Minibinder design against a NadR/Ttd14 AAA domain-containing protein

The target was a NadR/Ttd14 AAA domain-containing protein from Bacillota.

Target sequence: MRLREPVVAIVGVCAAGKTTLAAGLNAAGIRAYSVPQEHSVVRRLWKHLHPDANILVMLDARWETARRRRPEIRYGPERLEEQRRRLAYARAECDLYLPTDDLSIEDVRQRVLAFIETWKEKERT

Starting binder sequence: GFDFERFLDKIDWDDIDEQTEDALQLLRAYLELERRGDEALAAIIRRALIVAMREVERDLREAAQ

Predicted complex (target, then binder):
């Protein structure tokens, strides 16, 4: 029986770190895609764009963190709440939910890699 | 329908932010699905694209104030 390789879709609010995580996973040889679910009225955009994805990771960040990371933002926290509403299905369905407020880029990558190893072990059984 | 060429004319290609890159990702996906003739999925992606483009345009208007 052939084991499935991990294919990761990454969603999350603006400034949560989706693009950086995707780049880090791809550099490690793991197929990963950042998906702009937070800008989509389409309920499960990640499934439509990447039907082969078998792991859904949702990143999150508080408004204060988003503002600090992106000080050029000119809109208020209500935009982030709108994004969270668009992410409600992803929140319910994700395999890993990871707030990044107190995590470095390396911390985020290592936690996701550890999760992927756990996922791979389950696929062997 | 929404005018994708007009949207592209508004982009500062020397200073593309993450939100604009996300909209461009959706536009590329939409155009490829249209080229392949996958009308059902193209329509789904088009809905996401239109919203993403409107949000970029909103941010550009707010920055100009």
């Amino acid at each position: 029986m052939r084991l499935r390789e991990p294919v990761v879709a990454i969603v999350g609010v603006c400034a949560a770190g989706k693009t950086t995580l995707a780049a880090g996973l791809n550099a490690a040889g793991i197929r990963a895609y950042s998906v702009p679910q937070e800008h989509s009225v389409v309920r499960r955009l990640w499934k439509h764009l990447h039907p082969d994805a078998n792991i859904l990771v949702m990143l999150d960040a508080r408004w204060e963190t988003a503002r600090r990371r992106r000080p050029e933002i000119r809109y208020g926290p209500e935009r982030l709440e709108e994004q969270r509403r668009r992410l409600a299905y992803a929140r319910a369905e994700c395999d890993l939910y990871l707030p990044t407020d107190d995590l470095s880029i390396e911390d985020v990558r290592q936690r996701v890699l550890a999760f992927i190893e756990t996922w791979k072990e389950k696929e062997r059984t | 329908g929404f005018d994708f060429e007009r949207f592209l004319d508004k982009i500062d290609w020397d200073d593309i932010d993450e939100q604009t890159e996300d909209a461009l990702q959706l536009l590329r996906a939409y155009l490829e699905l249209e080229r392949r003739g996958d009308e059902a999925l193209a329509a789904i992606i088009r809905r996401a694209l239109i919203v993403a483009m409107r949000e970029v345009e909103r941010d550009l208007r707010e920055a100009a104030q």

All structures were computer models, and the effects on binding were predicted from them rather than measured.

The first mutant, Glu55→Asp, was predicted to bind far better than the starting design and became the current lead. The starting binder had no reliable placement on the target. In the mutant, Asp55 on the binder's third helix formed a salt bridge with target Arg86, while lying near the like-charged target Glu82. Aspartate keeps the charge of glutamate on a shorter, less flexible side chain, which may have suited this closely spaced pair of opposite charges.

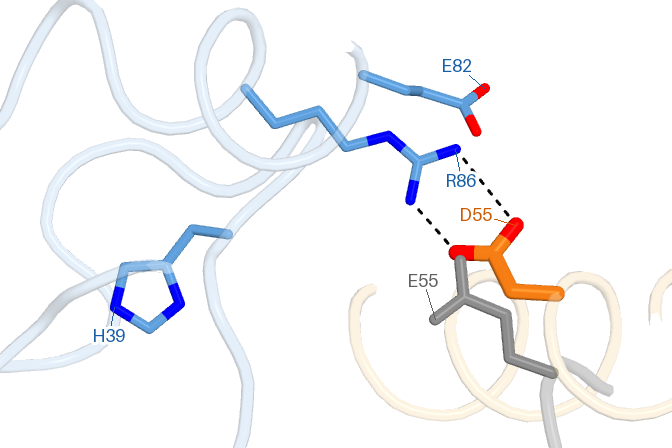
Glu55→Asp beside target His39, Glu82 and Arg86, with the old side chain in gray, the new one in orange and target residues in blue. Throughout, dashed lines are the polar contacts of just the one model drawn; only those that persist from model to model count as bonds in the text.

Ala48→Met was predicted to be highly damaging and was dropped. In the current lead, Ala48 of the third helix rested against target Val42 and Leu45, whereas the mutant could not be placed with confidence. Methionine is also hydrophobic, so its greater size was the likely problem.

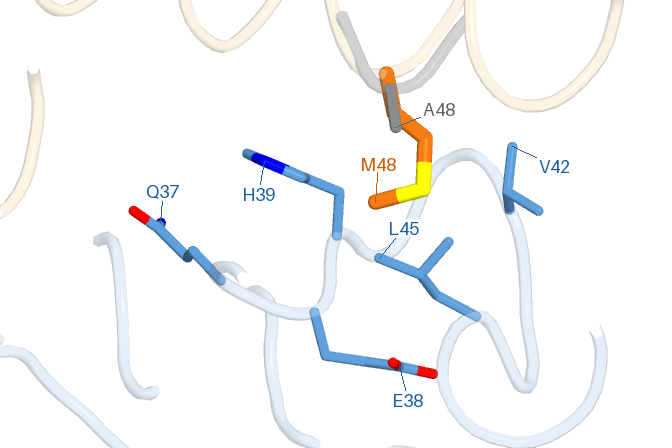
Ala48→Met near target His39, Val42 and Leu45.

Met53→Ala with Asp55→Glu came out far behind the current lead in the prediction. Binder Met53 had made no lasting contact with the target, while Asp55 had paired with target Arg86. Like the starting design, which also carried Glu55, this mutant found no dependable binding position. The reversal at 55 may have been enough, although Met53 could have mattered to the binder's fold.

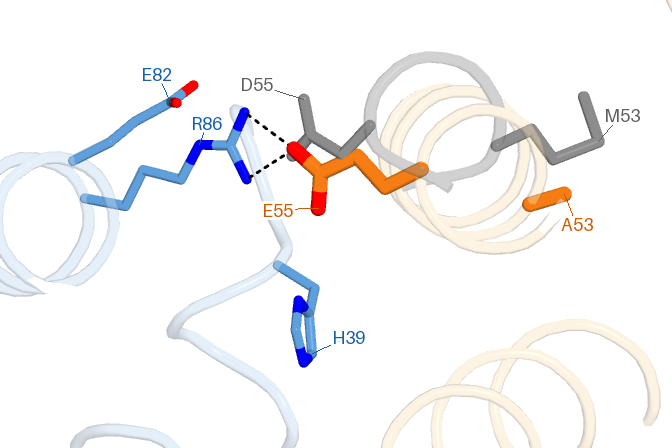
Met53→Ala and Asp55→Glu, with target His39, Glu82 and Arg86.

Asp22→Ile together with Glu62→Gln was predicted to bind much worse, and neither was kept. Asp22, on the binder's second helix, had lain against target Pro36 and close to the acidic Glu38. Glu62, near the end of the third helix, had formed a salt bridge with target Arg79. Both charges were removed and the placement became uncertain, but this mutant alone could not show which replacement was responsible.

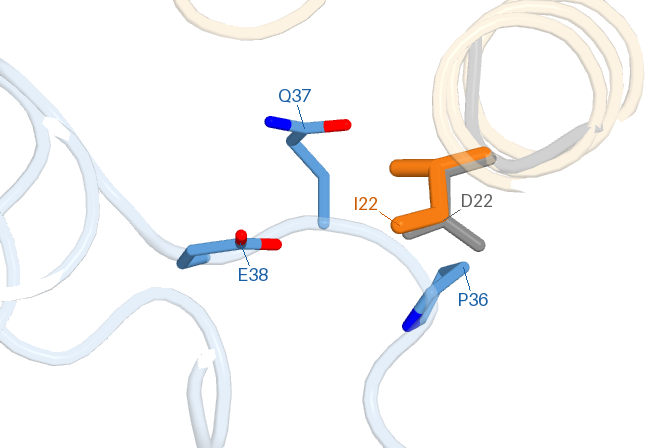
Asp22→Ile laid onto the earlier design's pose, near target Pro36, Gln37 and Glu38.

The combination of Arg47→Tyr and Asp55→Gly was predicted to be very harmful, leaving the current lead unchanged. Binder Arg47 had hydrogen-bonded to the backbone of target Val41, and Asp55 had paired with target Arg86. No trustworthy complex emerged for the mutant. Glycine cannot form that salt bridge and tends to weaken helices, while tyrosine is a poor mimic of arginine, so either could have contributed.

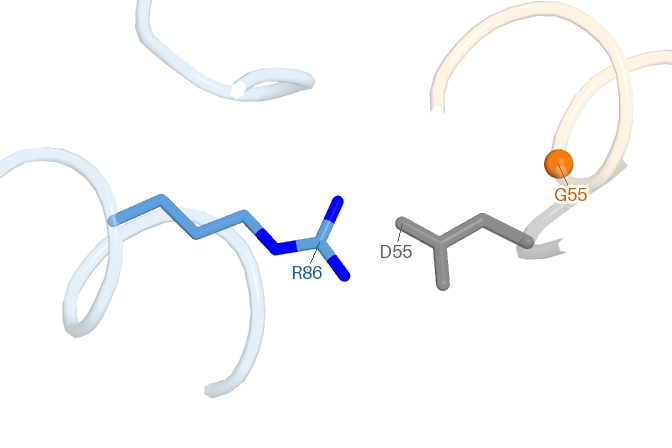
Asp55→Gly beside target Arg86.

Ile44→Glu with Val51→Phe was predicted to bind worse and was set aside. On the binder's third helix, Ile44 had leaned on target His48, whereas Glu44 only grazed target Val42. Binder Val51 had lightly brushed target Val41 and Arg86, and Phe51 settled more fully against Val41. That added contact may not have made up for losing the nonpolar one at 44, though the effects were not separated.

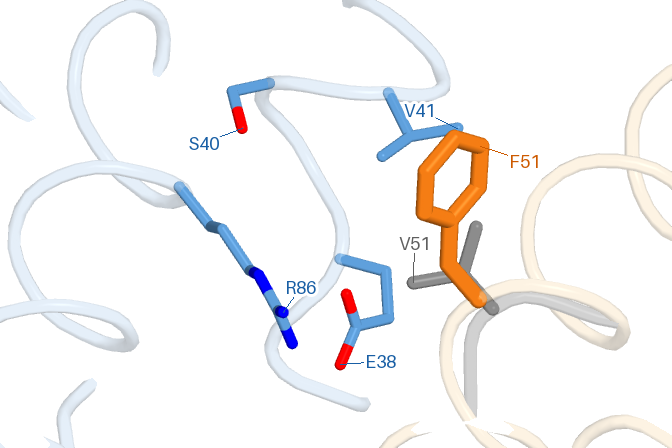
Val51→Phe among target Glu38, Ser40, Val41 and Arg86.

For Ile44→Pro the prediction was strongly damaging, and the current lead stood. Binder Pro44 still touched target His48 and also reached target Val42. His48 gained a contact with binder Ile45 but lost one with binder Leu41. These exchanges hardly explained so large a decline. Proline lacks the backbone hydrogen needed for helical bonding, so it may have distorted the third helix.

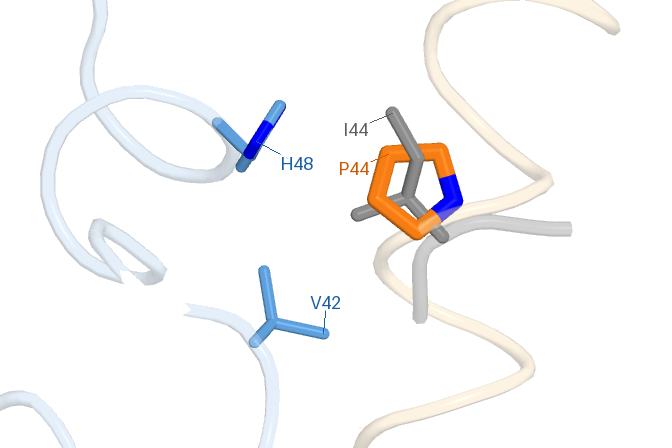
Ile44→Pro next to target Val42 and His48.

Arg47→Leu plus Arg58→Met fell far behind in the prediction and was discarded. Binder Leu47 lost the hydrogen bond to the backbone of target Val41 and only skimmed target Val42. Binder Arg58 had formed a salt bridge with target Glu82 and rested on target Arg79, despite the like charges of Arg79 and Arg86; Met58 kept just a faint touch on Arg79. Binder Asp55 gained a salt bridge with Arg79 and was no longer close to Glu82, but this apparently did not offset the polar contacts lost with the arginines.

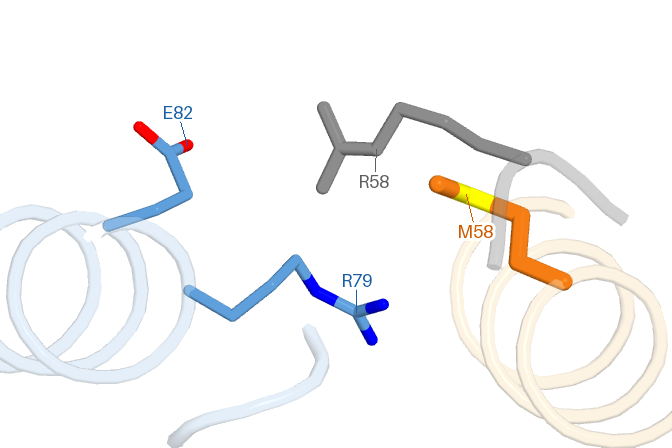
Arg58→Met beside target Arg79 and Glu82.

Gln19→Val with Asp55→Glu was predicted to bind far worse, so the current lead was retained. On the binder's second helix, Gln19 had made glancing contacts with target Cys14, Gln37, Tyr75 and Gln83, whereas Val19 sat against target His39. Binder Glu55 kept the salt bridge with target Arg86 and hydrogen-bonded to His39. Elsewhere in the binder, Asp22 met His39, Glu18 approached the like-charged target Glu38, and Arg58 was no longer near Arg86. Glutamate could therefore reach Arg86, and any advantage of aspartate was subtler than the salt bridge alone.

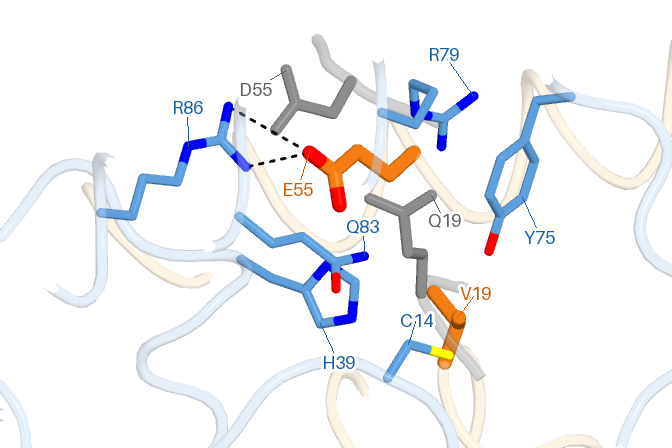
Gln19→Val and Asp55→Glu, with target residues including His39, Tyr75, Gln83 and Arg86.

Ala48→Leu combined with Glu62→Ser was predicted to be severely harmful and was not adopted. The binder had no clear position left on the target. Serine removed the charge that had paired with target Arg79, and leucine put bulk where alanine had fitted against target Val42 and Leu45. Crowding at 48 was a plausible cause, given the methionine result.

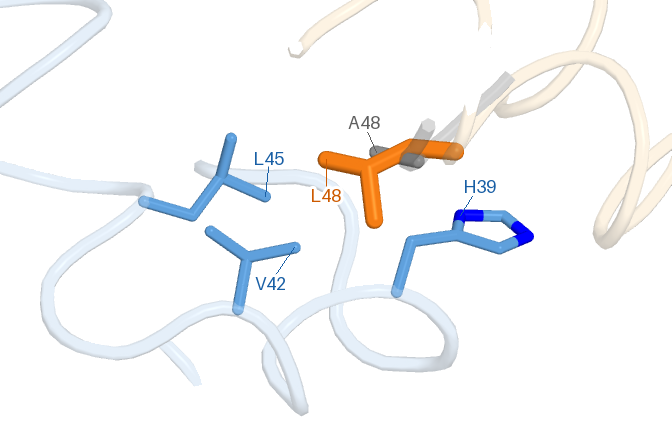
Ala48→Leu near target His39, Val42 and Leu45.

Asp15→Arg with Asp22→Gln was predicted to be tolerated, with no clear gain, and the current lead stayed. Binder position 15, in a loop, had no persistent target contact with either side chain. Binder Gln22 kept the contact with target Pro36 and removed the negative charge near target Glu38. This suggested that the charge at 22 was neither essential nor a major burden.

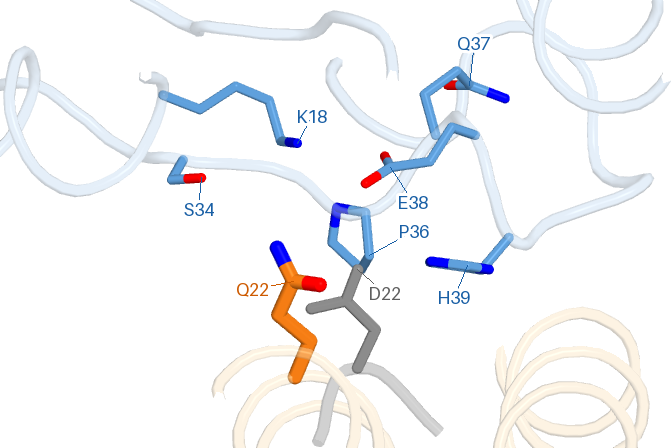
Asp22→Gln near target Ser34, Pro36, Glu38 and His39.

Glu62→Gln on its own was predicted to be harmless but no improvement, and was not carried forward. Binder residue 62 lost its salt bridge with target Arg79, and binder Arg58 no longer rested on that arginine. These contacts at the end of the helix thus seemed dispensable, which made Asp22→Ile the likelier culprit in the earlier double mutant.

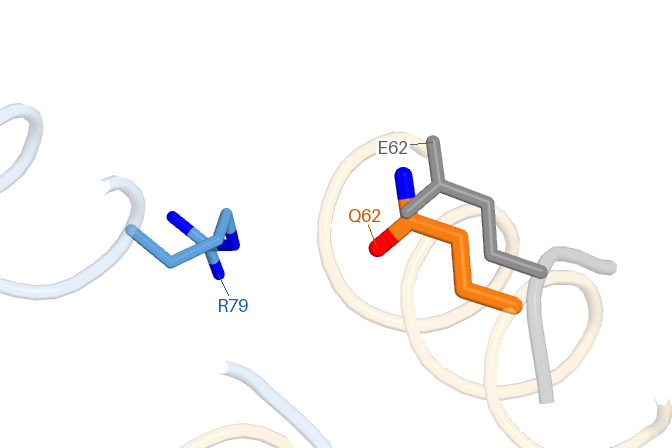
Glu62→Gln beside target Arg79.

Asp17→Ala came out behind the current lead in the prediction. Neither side chain at this binder loop position engaged the target consistently. New contacts appeared elsewhere: binder Asp9 made a backbone hydrogen bond to target Arg74, and binder Asp12 lay against Arg74 and formed a salt bridge with target Arg70. Those gains did not explain the decline. Aspartate often caps the start of a helix, so Asp17 may have helped shape the binder itself.

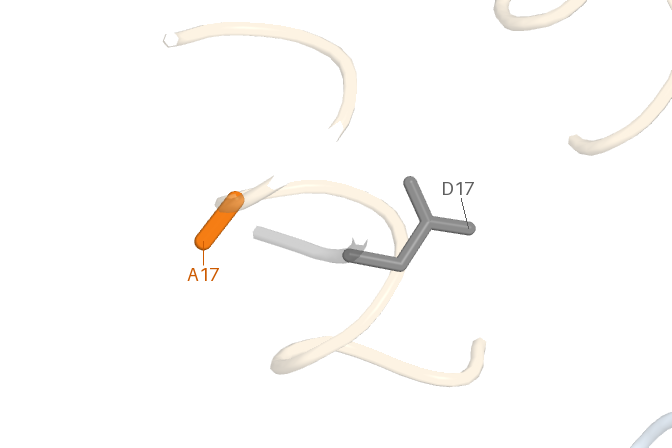
Asp17→Ala with the old binder laid onto the new pose and no target residue near enough to draw.

Asp12→Trp was predicted to be harmful and was left out. Neither residue made regular contact with the target from this binder loop, so the contacts offered no explanation. A large aromatic side chain may have altered the loop's preferred shape.

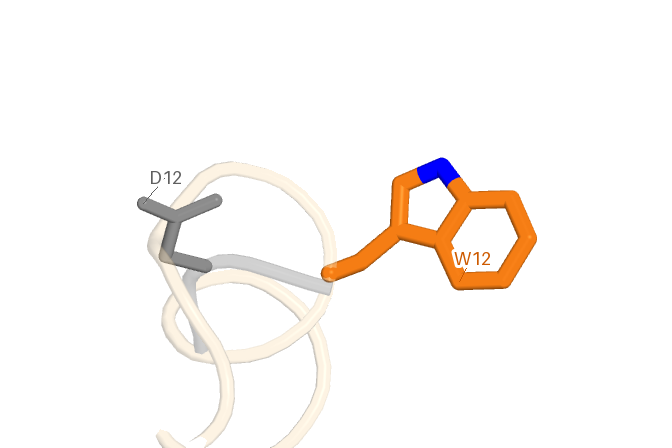
Asp12→Trp with the old binder laid onto the new pose and no target residue within drawing range.

Ala23→Leu and Ala48→Tyr together were predicted to bind much worse, and the current lead remained. Binder Ala23, in the second helix, had no stable target contact, while Ala48 had nestled against target Val42 and Leu45. The mutant could not be reliably positioned. Leu23 may have contributed, but the result matched those for methionine and leucine at 48, again suggesting little room there.

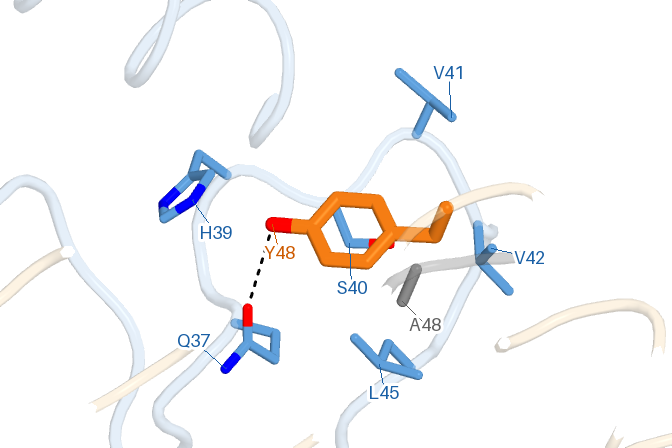
Ala48→Tyr near target His39, Val41, Val42 and Leu45.

Asp22→Arg with Arg54→Asn was predicted to be damaging and was not retained. Binder Arg22 kept the contact with target Pro36 and turned the like-charge pairing with target Glu38 into a salt bridge. It also touched target His39 and hydrogen-bonded to target Ser34 and the Val35 backbone, but came close to the positive target Lys18. Binder position 54 had no sustained target contact before or after. Repulsion from Lys18 or an indirect effect of Asn54 may have outweighed the added contacts.

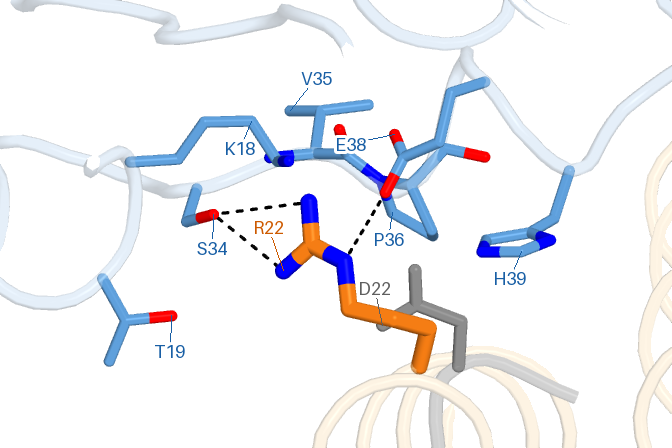
Asp22→Arg among target Lys18, Ser34, Val35, Pro36, Glu38 and His39.

Asp9→Ser with Val51→Asp was predicted to be highly advantageous, and this mutant became the current lead. Binder position 9, in the first helix, had no consistent target contact in either form. Where binder Val51 had only brushed target Val41 and Arg86, Asp51 sat against target Ser40 and hydrogen-bonded to it and to the Val41 backbone. A short carboxylate suits the hydrogen-bond donors of such a loop, which made Asp51 the more plausible source of the gain, although neither replacement was tested alone.

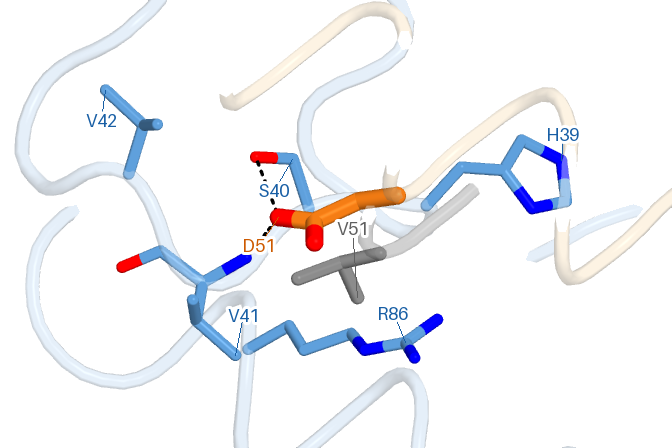
Val51→Asp beside target His39, Ser40, Val41, Val42 and Arg86.

The best design overall carried Asp9→Ser, Val51→Asp and Glu55→Asp. It had a confidently modelled interface and was predicted to bind far better than the start.

Final binder sequence: GFDFERFLSKIDWDDIDEQTEDALQLLRAYLELERRGDEALAAIIRRALIDAMRDVERDLREAAQ

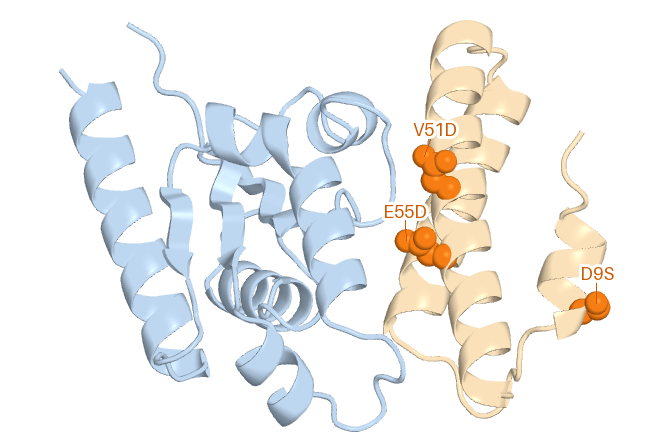
The final complex, with the target in pale blue, the binder in pale orange and side chains that differ from the start as orange spheres.

For this target, the predictions favored short acidic side chains in the middle of the binder's third helix. In the final model, Asp51 engaged target Ser40 and the Val41 backbone, and Asp55 engaged target His39 and Arg86. Further along, binder Arg58 paired with target Glu82, and binder Asp59 and Glu62 paired with target Arg79, although Glu62 had appeared optional.

The predictions also favored a small residue at binder position 48, against target Val42 and Leu45, and a helix-compatible nonpolar one at 44, against target His48. Binder Leu26, Leu41 and Ile45 extended this patch over target His48 and Leu49, and binder Arg47 now lay on target Val42. From the second helix, Glu18 bonded to target Thr19 and Arg70, Gln19 met His39, Gln25 bonded to the Ser34 backbone, and Asp22 rested on Pro36, where glutamine had also been tolerated.

The predictions argued against bulk at binder position 48, proline at 44, and Asp17→Ala or Asp12→Trp in the loop. Mutants that gave up Asp55, Arg47 or Arg58, or placed isoleucine or arginine at 22, also fared worse, though always with a second replacement present.